User: How does a small helical binder cover a site where leucine, isoleucine and phenylalanine side chains lie among charged ones? The target is a transcriptional repressor from Variovorax sp. PDC80, and the binder has 69 residues.

Target sequence: MRHAVRTRTDPRHVPLELEILAESARNRSVAKFFQRADRAIHEKIEGVVEAIPSARGLSAAELEATIDVIVAMSDGLVFRAVGNPKMNKEEVGKVMQRVVRFLVEDRKS

Starting binder: MEKERISKRSAKLLIYLFALFFGVEDPEEVAERKFEELIEEFGDSDEVSEELAEEVDKIFDEFLEKMKQ

The predicted pose of the binder on its target:
């Protein structure tokens, strides 16, 4: 998570990510490429999560929703970088890592 | 991919997105290099193109395979 925070909030990258997202919203061809990239990332995360013993109790639907939440947090960093440019990236990364651990490892509530 | 058409600007954005999402080191530099190589092979047209989309699709596959390693 800490690597994703630094990458997704880098001032060099944020404007470009926002541009591709806006273009995806109004250009079907671009949206299809974006969706393929998103699916590939989702599958990579799925593979990592499935290797964790505590995650083996998740149904397919629960696993997919969990990964969507993880990805949503990471995607939201691009928006947060614009809204709060002085965001404490190190502390945000620690909190995000704790949330991911809860979703995958400590789900008993 | 089916018969998609994209512009050079969209191709550049997509190549950048692929480099960023698939975890290459210094994705801005890698994407710029890949884009420059693409437009040298392709010519000077700025119009939307099926051929550009096909080349971007190949670049996507290249990045995806690298990520799996």
């Amino acid at each position: 998570m800490r690597h994703a925070v630094r990458t997704r909030t880098d001032p060099r990258h944020v404007p470009l990510e926002l541009e591709i997202l806006a273009e995806s919203a109004r250009n079907r061809s671009v949206a299809k490429f974006f969706q393929r990239a998103d699916r590939a990332i989702h599958e990579k995360i799925e593979g990592v999560v499935e290797a964790i013993p505590s995650a083996r109790g998740l149904s397919a639907a629960e696993l997919e929703a969990t990964i969507d939440v993880i990805v949503a947090m990471s995607d939201g960093l691009v928006f947060r970088a614009v809204g709060n440019p002085k965001m404490n990236k190190e502390e945000v990364g620690k909190v995000m890592q704790r949330v991911v651990r809860f979703l995958v490892e400590d789900r008993k509530s | 991919m089916e018969k998609e058409r994209i512009s050079k600007r969209s191709a550049k954005l997509l190549i950048y997105l692929f480099a960023l999402f698939f975890g290459v080191e210094d994705p801005e530099e890698v994407a710029e290099r890949k884009f420059e190589e693409l437009i040298e092979e392709f010519g000077d047209s700025d119009e939307v193109s099926e051929e550009l989309a096909e080349e971007v699709d190949k670049i996507f596959d290249e990045f995806l395979e690298k990520m799996k390693q």

Expert: It has to bury greasy surface while leaving the neighbouring charges with water or a partner. All structures and shifts in binding described here are computed predictions, unconfirmed by measurement.

User: The binder's Arg9 packs against target Glu19 and forms a salt bridge with it. If R9K were the only difference from the starting design, would binding remain the same?

Expert: Yes, it is predicted to stay about the same. Lysine keeps the salt bridge, so either positive side chain seems to serve. The starting design remains the running best.

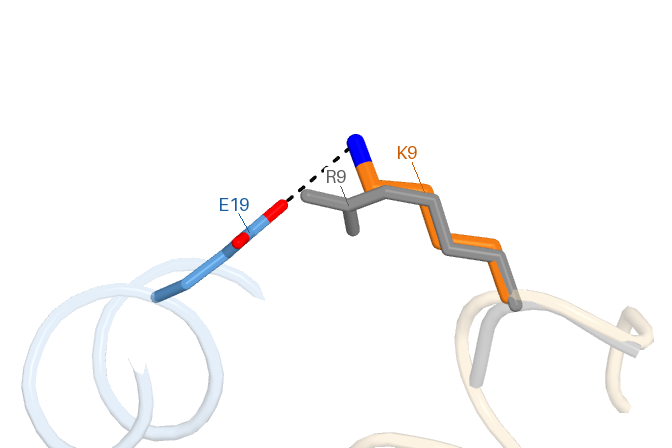
R9K beside target Glu19, with the old side chain gray, the new one orange and target residues blue. These views use one predicted model apiece and draw its polar contacts as dashes; the description keeps to bonds found in a majority of the models.

User: Binder Glu4 hydrogen-bonds to target Ser29 and pairs with Lys32, Glu28 pairs with target Arg12, and Met67 rests on target Ala40 and Lys44. Would E4Y, E28H and M67Q together be expected to raise or lower binding?

Expert: Lower it, most likely, so they are dropped. No reliable bound arrangement emerges. Removing two salt bridges may contribute, but no single change can be blamed.

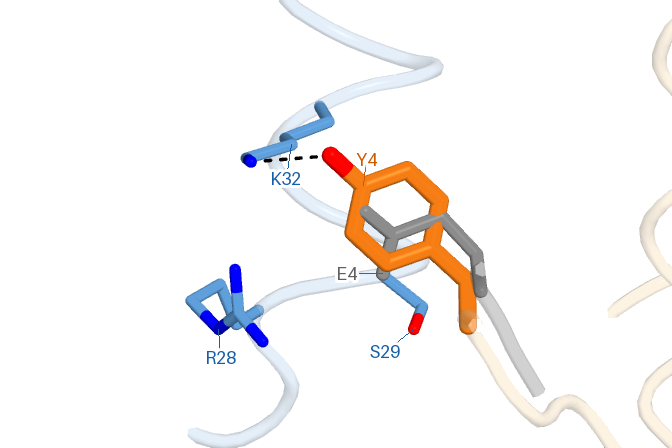
E4Y with target Arg28, Ser29 and Lys32.

User: Binder Phe21 touches target Phe34, Ala37 and Ile41. How does F21L affect the thermodynamic favourability of binding?

Expert: It is essentially unaffected in the prediction, and Phe21 stays. Leucine reaches only Ile41, while binder Leu64 gains contact with target Ala40, perhaps compensating.

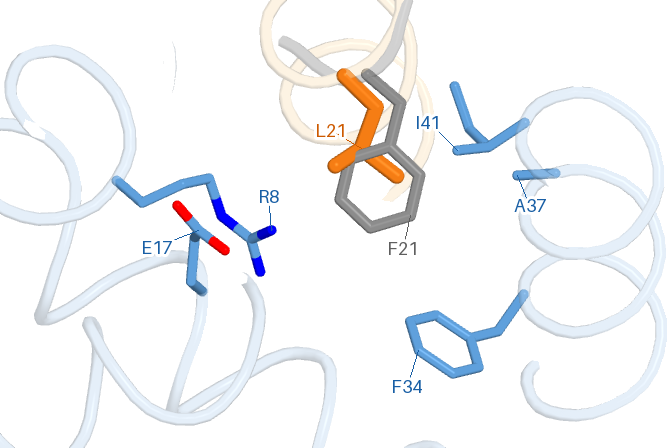
F21L with target Arg8, Glu17, Phe34, Ala37 and Ile41.

User: Binder Ser10 grazes target Glu23, Asn27 and Val30, and Leu13 lies against target Glu19 and Ile20. With S10R and L13W, would binding remain the same?

Expert: No, it is predicted to fall sharply, and neither is kept. The binder cannot be placed with confidence. Both replacements are much larger, so crowding is plausible.

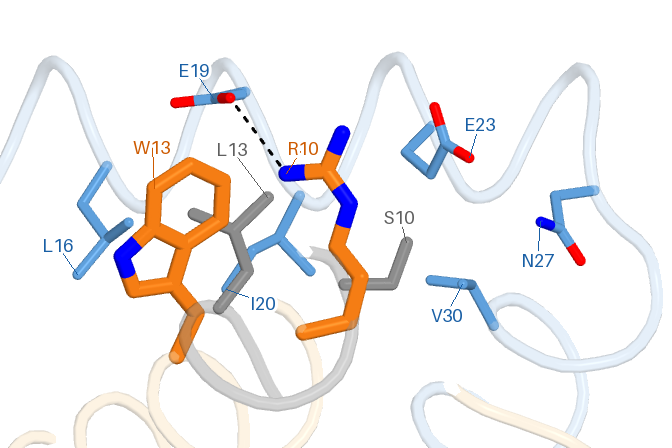
S10R and L13W with target Leu16, Glu19, Ile20, Glu23, Asn27 and Val30.

User: In the binder's opening loop, Glu4 holds target Ser29 and Lys32, while Ile6 skims target Ser29 and Val30. Would E4Y with I6Y raise or lower binding?

Expert: Lower it greatly, by prediction, so the running best stands. The loop may not accommodate both rings, though there is no dependable bound structure to show this.

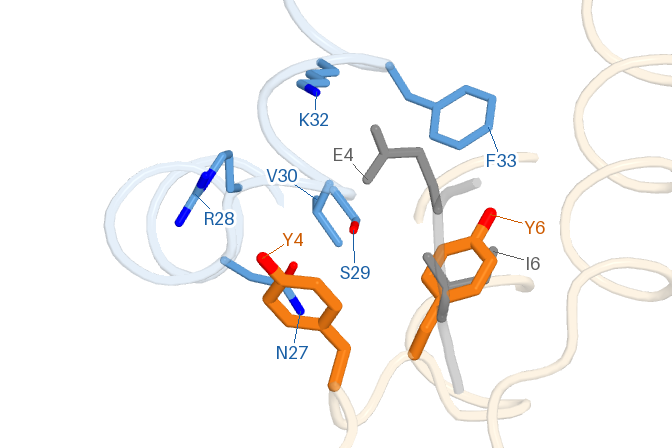
E4Y and I6Y, laid onto the earlier design's pose, near target Ser29, Val30, Lys32 and Phe33.

User: Binder Tyr16 leans on target Leu16. How does Y16F affect the favourability of binding?

Expert: Predicted favourability goes up a great deal, making this the running best. Phe16 keeps Leu16 and adds target His13, although binder Glu28 stops packing against target Arg12. Only a hydroxyl is removed, which suggests that this spot prefers a plain ring with no polar group to strip of water.

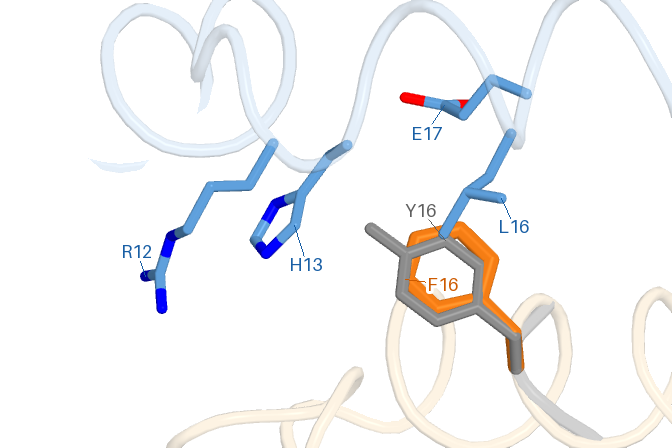
Y16F with target Arg12, His13, Leu16 and Glu17.

User: Binder Glu4 still holds target Ser29 and Lys32, Phe21 now touches target Ala37 and Ile41, and Asp57 meets target Phe33 and pairs with Arg36. Would E4L, F21R and D57A leave binding the same?

Expert: No, it is expected to increase, and all three are carried forward. Leu4 covers Ser29, Lys32 and Phe33, Ala57 keeps Phe33, and binder Ile6 joins them on that ring. Arg21 touches Ile41 and bridges to target Glu17, despite the target's positive Arg8 nearby. Better burial of Phe33 and the new charge pair may outweigh the lost salt bridges, but this round cannot separate them.

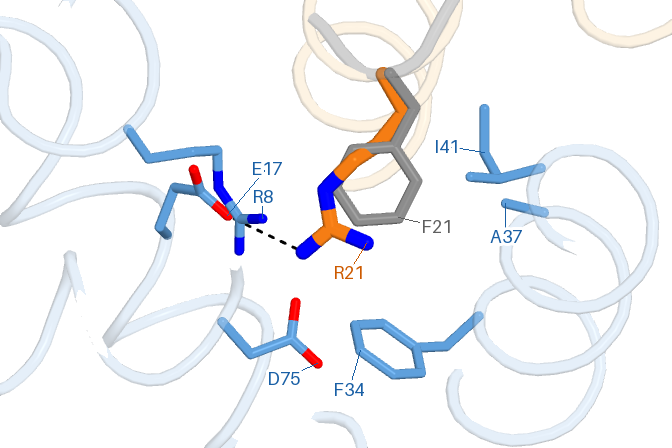
F21R with target Arg8, Glu17, Phe34, Ala37, Ile41 and Asp75.

User: Binder Lys66 has no lasting contact with the target. Would K66A raise or lower binding?

Expert: Neither; predicted binding hardly moves, and Lys66 stays. Alanine is equally uninvolved, and new packing between binder Arg9 and target Glu19 brings no evident benefit.

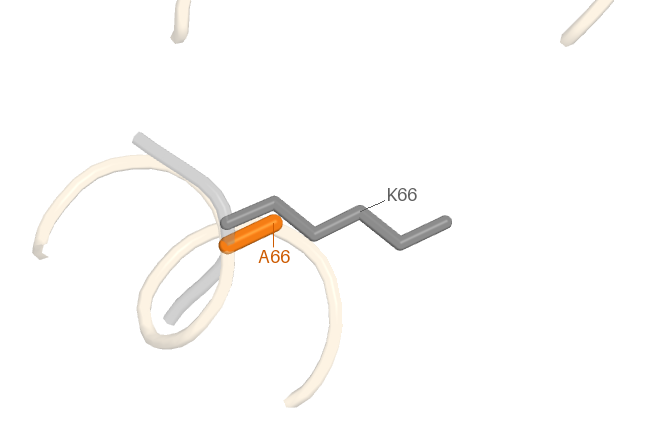
K66A, with no target residue close enough to draw.

User: Binder Glu2 brushes target Arg28 and Lys32, Ser10 sits near target Glu23, Asn27 and Val30, and Phe18 presses on target Phe33 and Ala37. How do E2Q, S10K and F18V affect favourability?

Expert: It drops steeply in the prediction, so all are discarded. No trustworthy placement results. Valine may leave a hydrophobic gap, or lysine may crowd position 10.

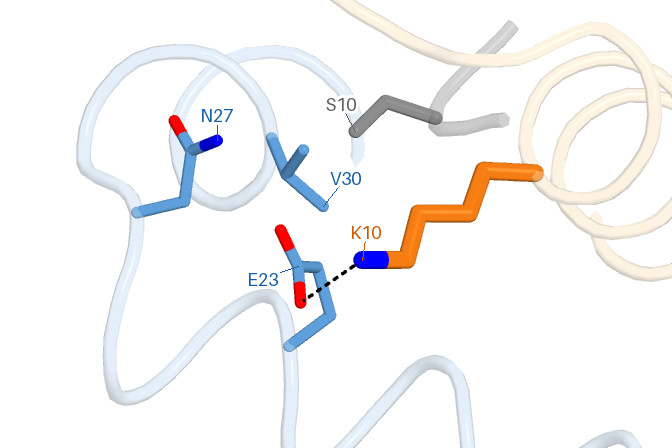
S10K with target Glu23, Asn27 and Val30.

User: Binder Phe22 covers target Ala37, Ala40 and Ile41. If F22Q were the only difference, would binding remain the same?

Expert: No, it is predicted to decrease, so Phe22 stays. Glutamine finds no stable partner, and binder Leu17 loses target Ile20. A polar amide probably suits this nonpolar patch poorly.

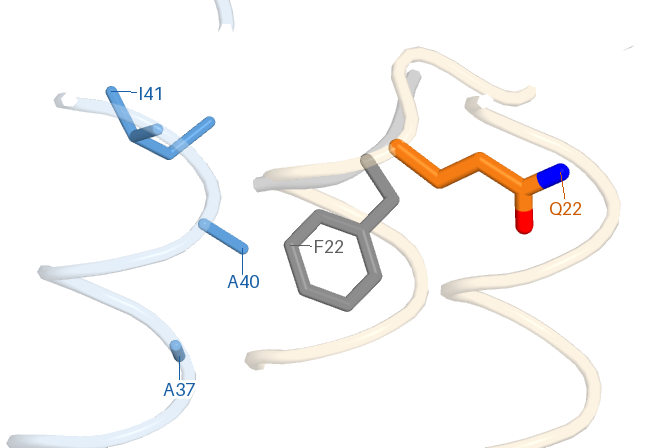
F22Q with target Ala37, Ala40 and Ile41.

User: Binder Leu17 contacts target Ile20 and Phe34, and Glu28 now touches target His13. Would L17Y with E28I raise or lower binding?

Expert: Raise it, the prediction says, and both join the running best. Tyr17 keeps leucine's partners and adds target Ala37, while Ile28 spans target Arg12, His13 and Leu16. Binder Arg21 also switches its salt bridge from target Glu17 to Asp75. Broader packing probably helps, though neither change is tested alone.

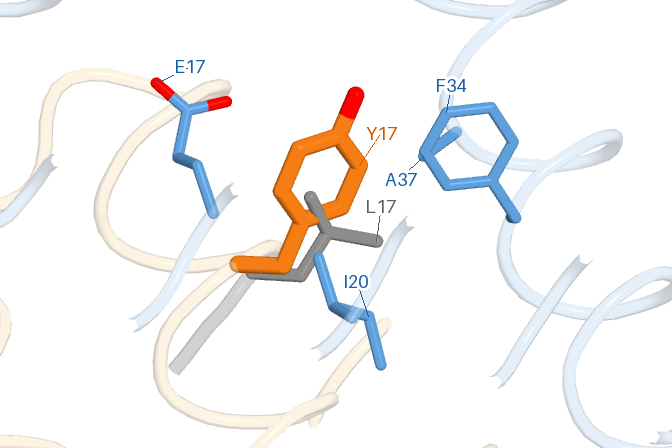
L17Y with target Glu17, Ile20, Phe34 and Ala37.

User: Binder Arg21 pairs with target Asp75 and lies against Ile41 and the like-charged Arg8. How does the reversal R21F affect favourability?

Expert: Computed favourability goes far down, and Arg21 stays. Phenylalanine touches target Arg8, Glu17 and Ile41 but cannot form the salt bridge, which probably matters more than relieving repulsion. Binder Tyr17 also loses target Ile20, and Phe22 loses target Ala37 and Ile41.

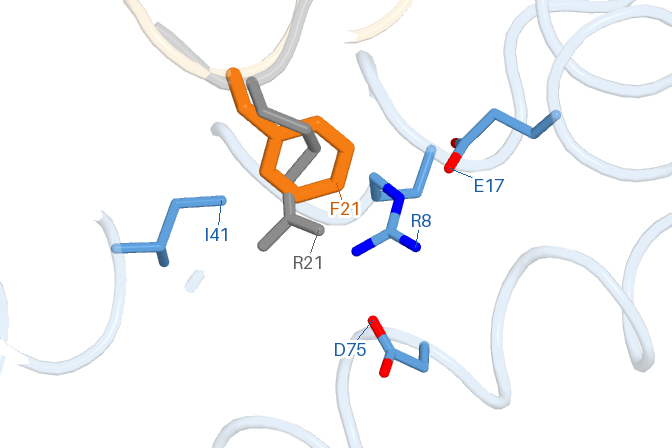
R21F with target Arg8, Glu17, Ile41 and Asp75.

User: Binder Leu13 meets target Glu19 and Ile20, Leu20 meets target Thr7, His13 and Glu17, and Pro27 touches that same histidine. Would L13E, L20I and P27R leave binding the same?

Expert: No, a large decrease is predicted, and none is kept. Glu13 adds target Leu16 but puts a negative charge beside Glu19. The new isoleucine retains only His13, Arg27 makes no lasting contact, and binder Ile28 loses target Arg12 and His13. Repulsion and thinner packing may both contribute.

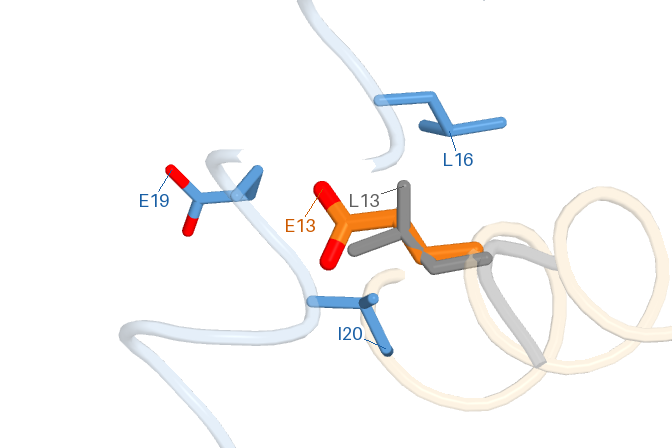
L13E with target Leu16, Glu19 and Ile20.

User: Leu52, in the binder's third helix, makes no consistent target contact. Would L52V raise or lower binding?

Expert: It is predicted to raise it, so Val52 enters the running best. Valine does not engage the target either, and binder Arg9 loses both a salt bridge to target Glu23 and a close approach to the like-charged target Arg26. The contacts do not explain the gain.

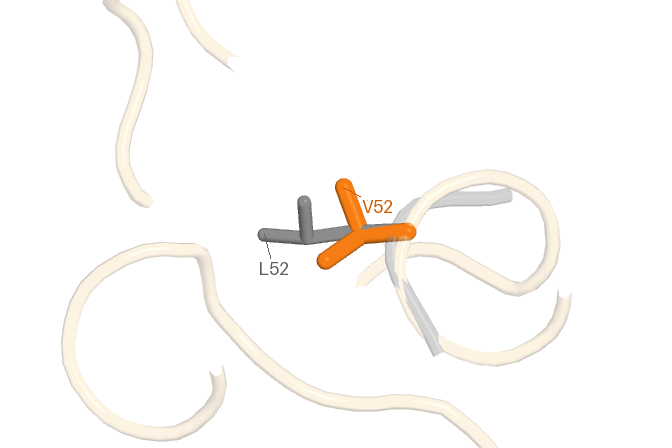
L52V, with no target residue close enough to draw.

User: Binder Leu14 nestles against target Ile20, Val30 and Phe33. How does L14Y affect favourability?

Expert: It goes down in the model, and Leu14 stays. Tyrosine adds target Glu23 and Phe34 and hydrogen-bonds to Ser24. However, binder Ser10 loses its hydrogen bond to Glu23, and binder Ala57 leaves Phe33. The larger ring may gain contacts at its neighbours' expense.

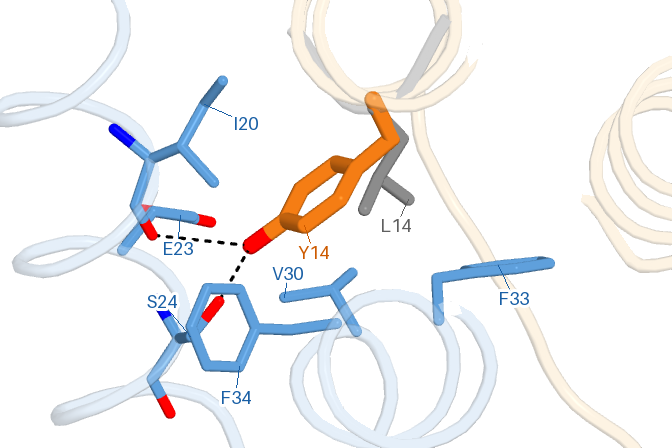
L14Y with target Ile20, Glu23, Ser24, Val30, Phe33 and Phe34.

User: Binder Arg21 still bridges to target Asp75 beside Arg8 and Ile41. With R21Y alone, would binding remain the same?

Expert: No, predicted binding weakens greatly, so arginine is retained. Tyrosine touches Ile41 and hydrogen-bonds to target Arg8 and Glu17, but these bonds apparently cannot replace the charge pair.

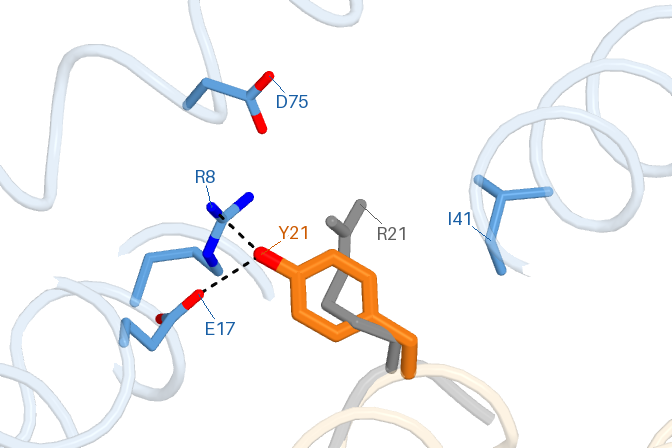
R21Y with target Arg8, Glu17, Ile41 and Asp75.

User: Binder Arg5 makes a backbone hydrogen bond to target Ser29, Phe22 covers target Ala37, Ala40 and Ile41, and binder Lys34 has no regular target partner. Would R5K, F22L and K34H raise or lower binding?

Expert: Neither; it is expected to stay about level, and the running best stands. Lys5 keeps the backbone bond, His34 stays uninvolved, and Leu22 only grazes target Lys44. Binder Phe18 shifts from target Phe33 to Ala40, possibly covering for the missing ring.

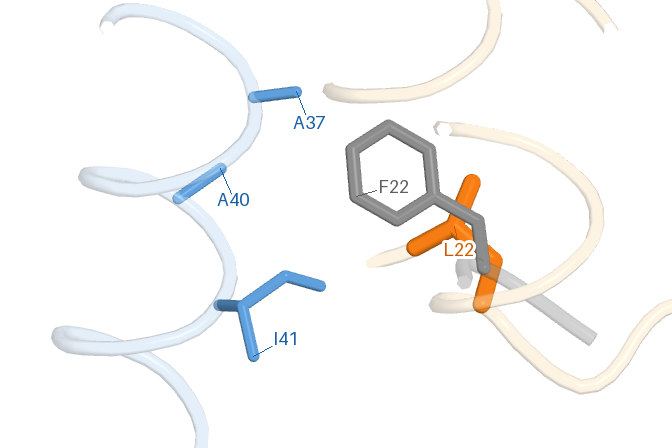
F22L with target Ala37, Ala40 and Ile41.

User: Binder Val24 and Glu41 lack stable target contacts, while Met67 lies against target Lys44 with a backbone hydrogen bond. How do V24M, E41K and M67Q affect favourability?

Expert: It is predicted to be largely unaffected, and none is adopted. The first two still do not engage the target, and Gln67 touches Lys44 without the hydrogen bond, suggesting a tolerant edge.

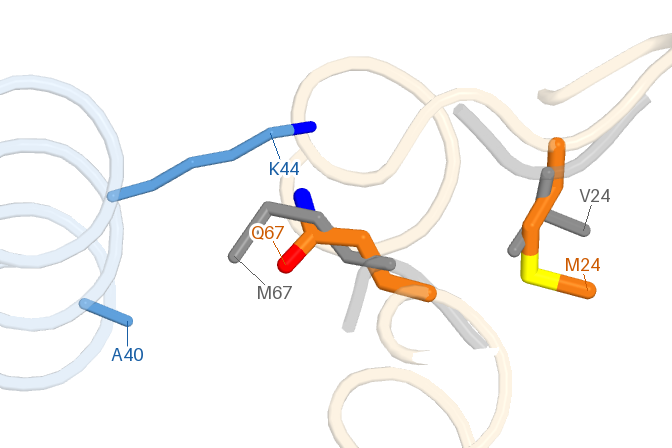
M67Q and V24M, with target Ala40 and Lys44.

User: Binder Leu4 and Ile6 both contact target Ser29 and Phe33, and Leu4 also reaches target Lys32. Would L4F with I6Y leave binding the same?

Expert: No, modelled binding falls heavily, and both are rejected. Phe4 loses Lys32, while Tyr6 leaves Phe33 and merely skims target Glu23, Asn27 and Val30. Paired rings again seem to fit this loop poorly.

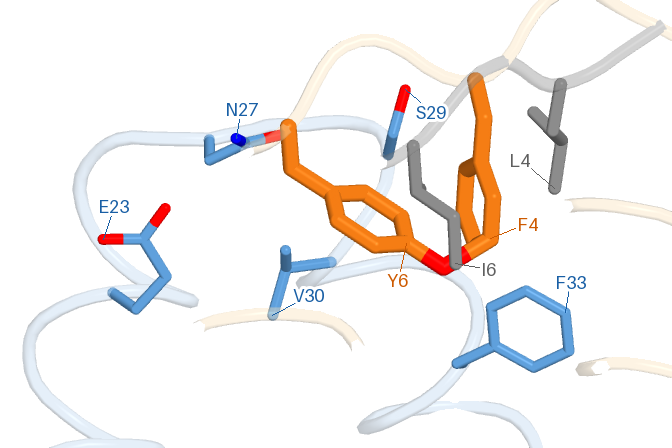
L4F and I6Y, with the old binder laid onto the new pose, near target Glu23, Asn27, Ser29, Val30 and Phe33.

User: Which design is best overall?

Expert: The one carrying E4L, Y16F, L17Y, F21R, E28I, L52V and D57A, which is predicted to bind far better than the start, with a confidently modelled interface.

Final binder: MEKLRISKRSAKLLIFYFALRFGVEDPIEVAERKFEELIEEFGDSDEVSEEVAEEVAKIFDEFLEKMKQ

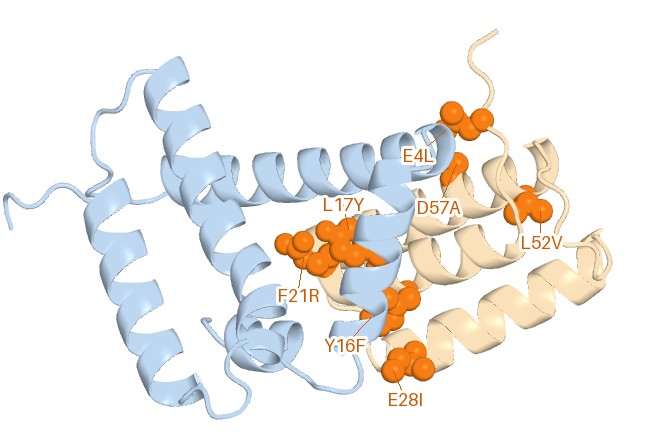
The final complex, with the target pale blue, the binder pale orange and side chains that differ from the start as orange spheres.

User: What does this target want from a binder?

Expert: The predictions favour a largely hydrophobic face on the first helix. Binder Leu13, Leu14, Tyr17, Phe18 and Phe22 cover the target's Ile20, Phe33, Phe34, Ala37 and Ile41, while binder Phe16, Leu20 and Ile28 gather around target His13. Binder Leu4, Ile6, Ala53, Val56 and Ala57 surround target Phe33 with aliphatic side chains.

The clearest single preferences are phenylalanine over tyrosine at 16 and arginine at 21, where it reaches target Asp75. Valine at 52 is also favoured, for no evident reason.

The predictions disfavour tyrosine at 14, glutamine at 22 and an aromatic replacement for Arg21. On the weaker evidence of combined changes, they also discourage paired rings at 4 and 6, long positive side chains at 10, and bulk or negative charge at 13.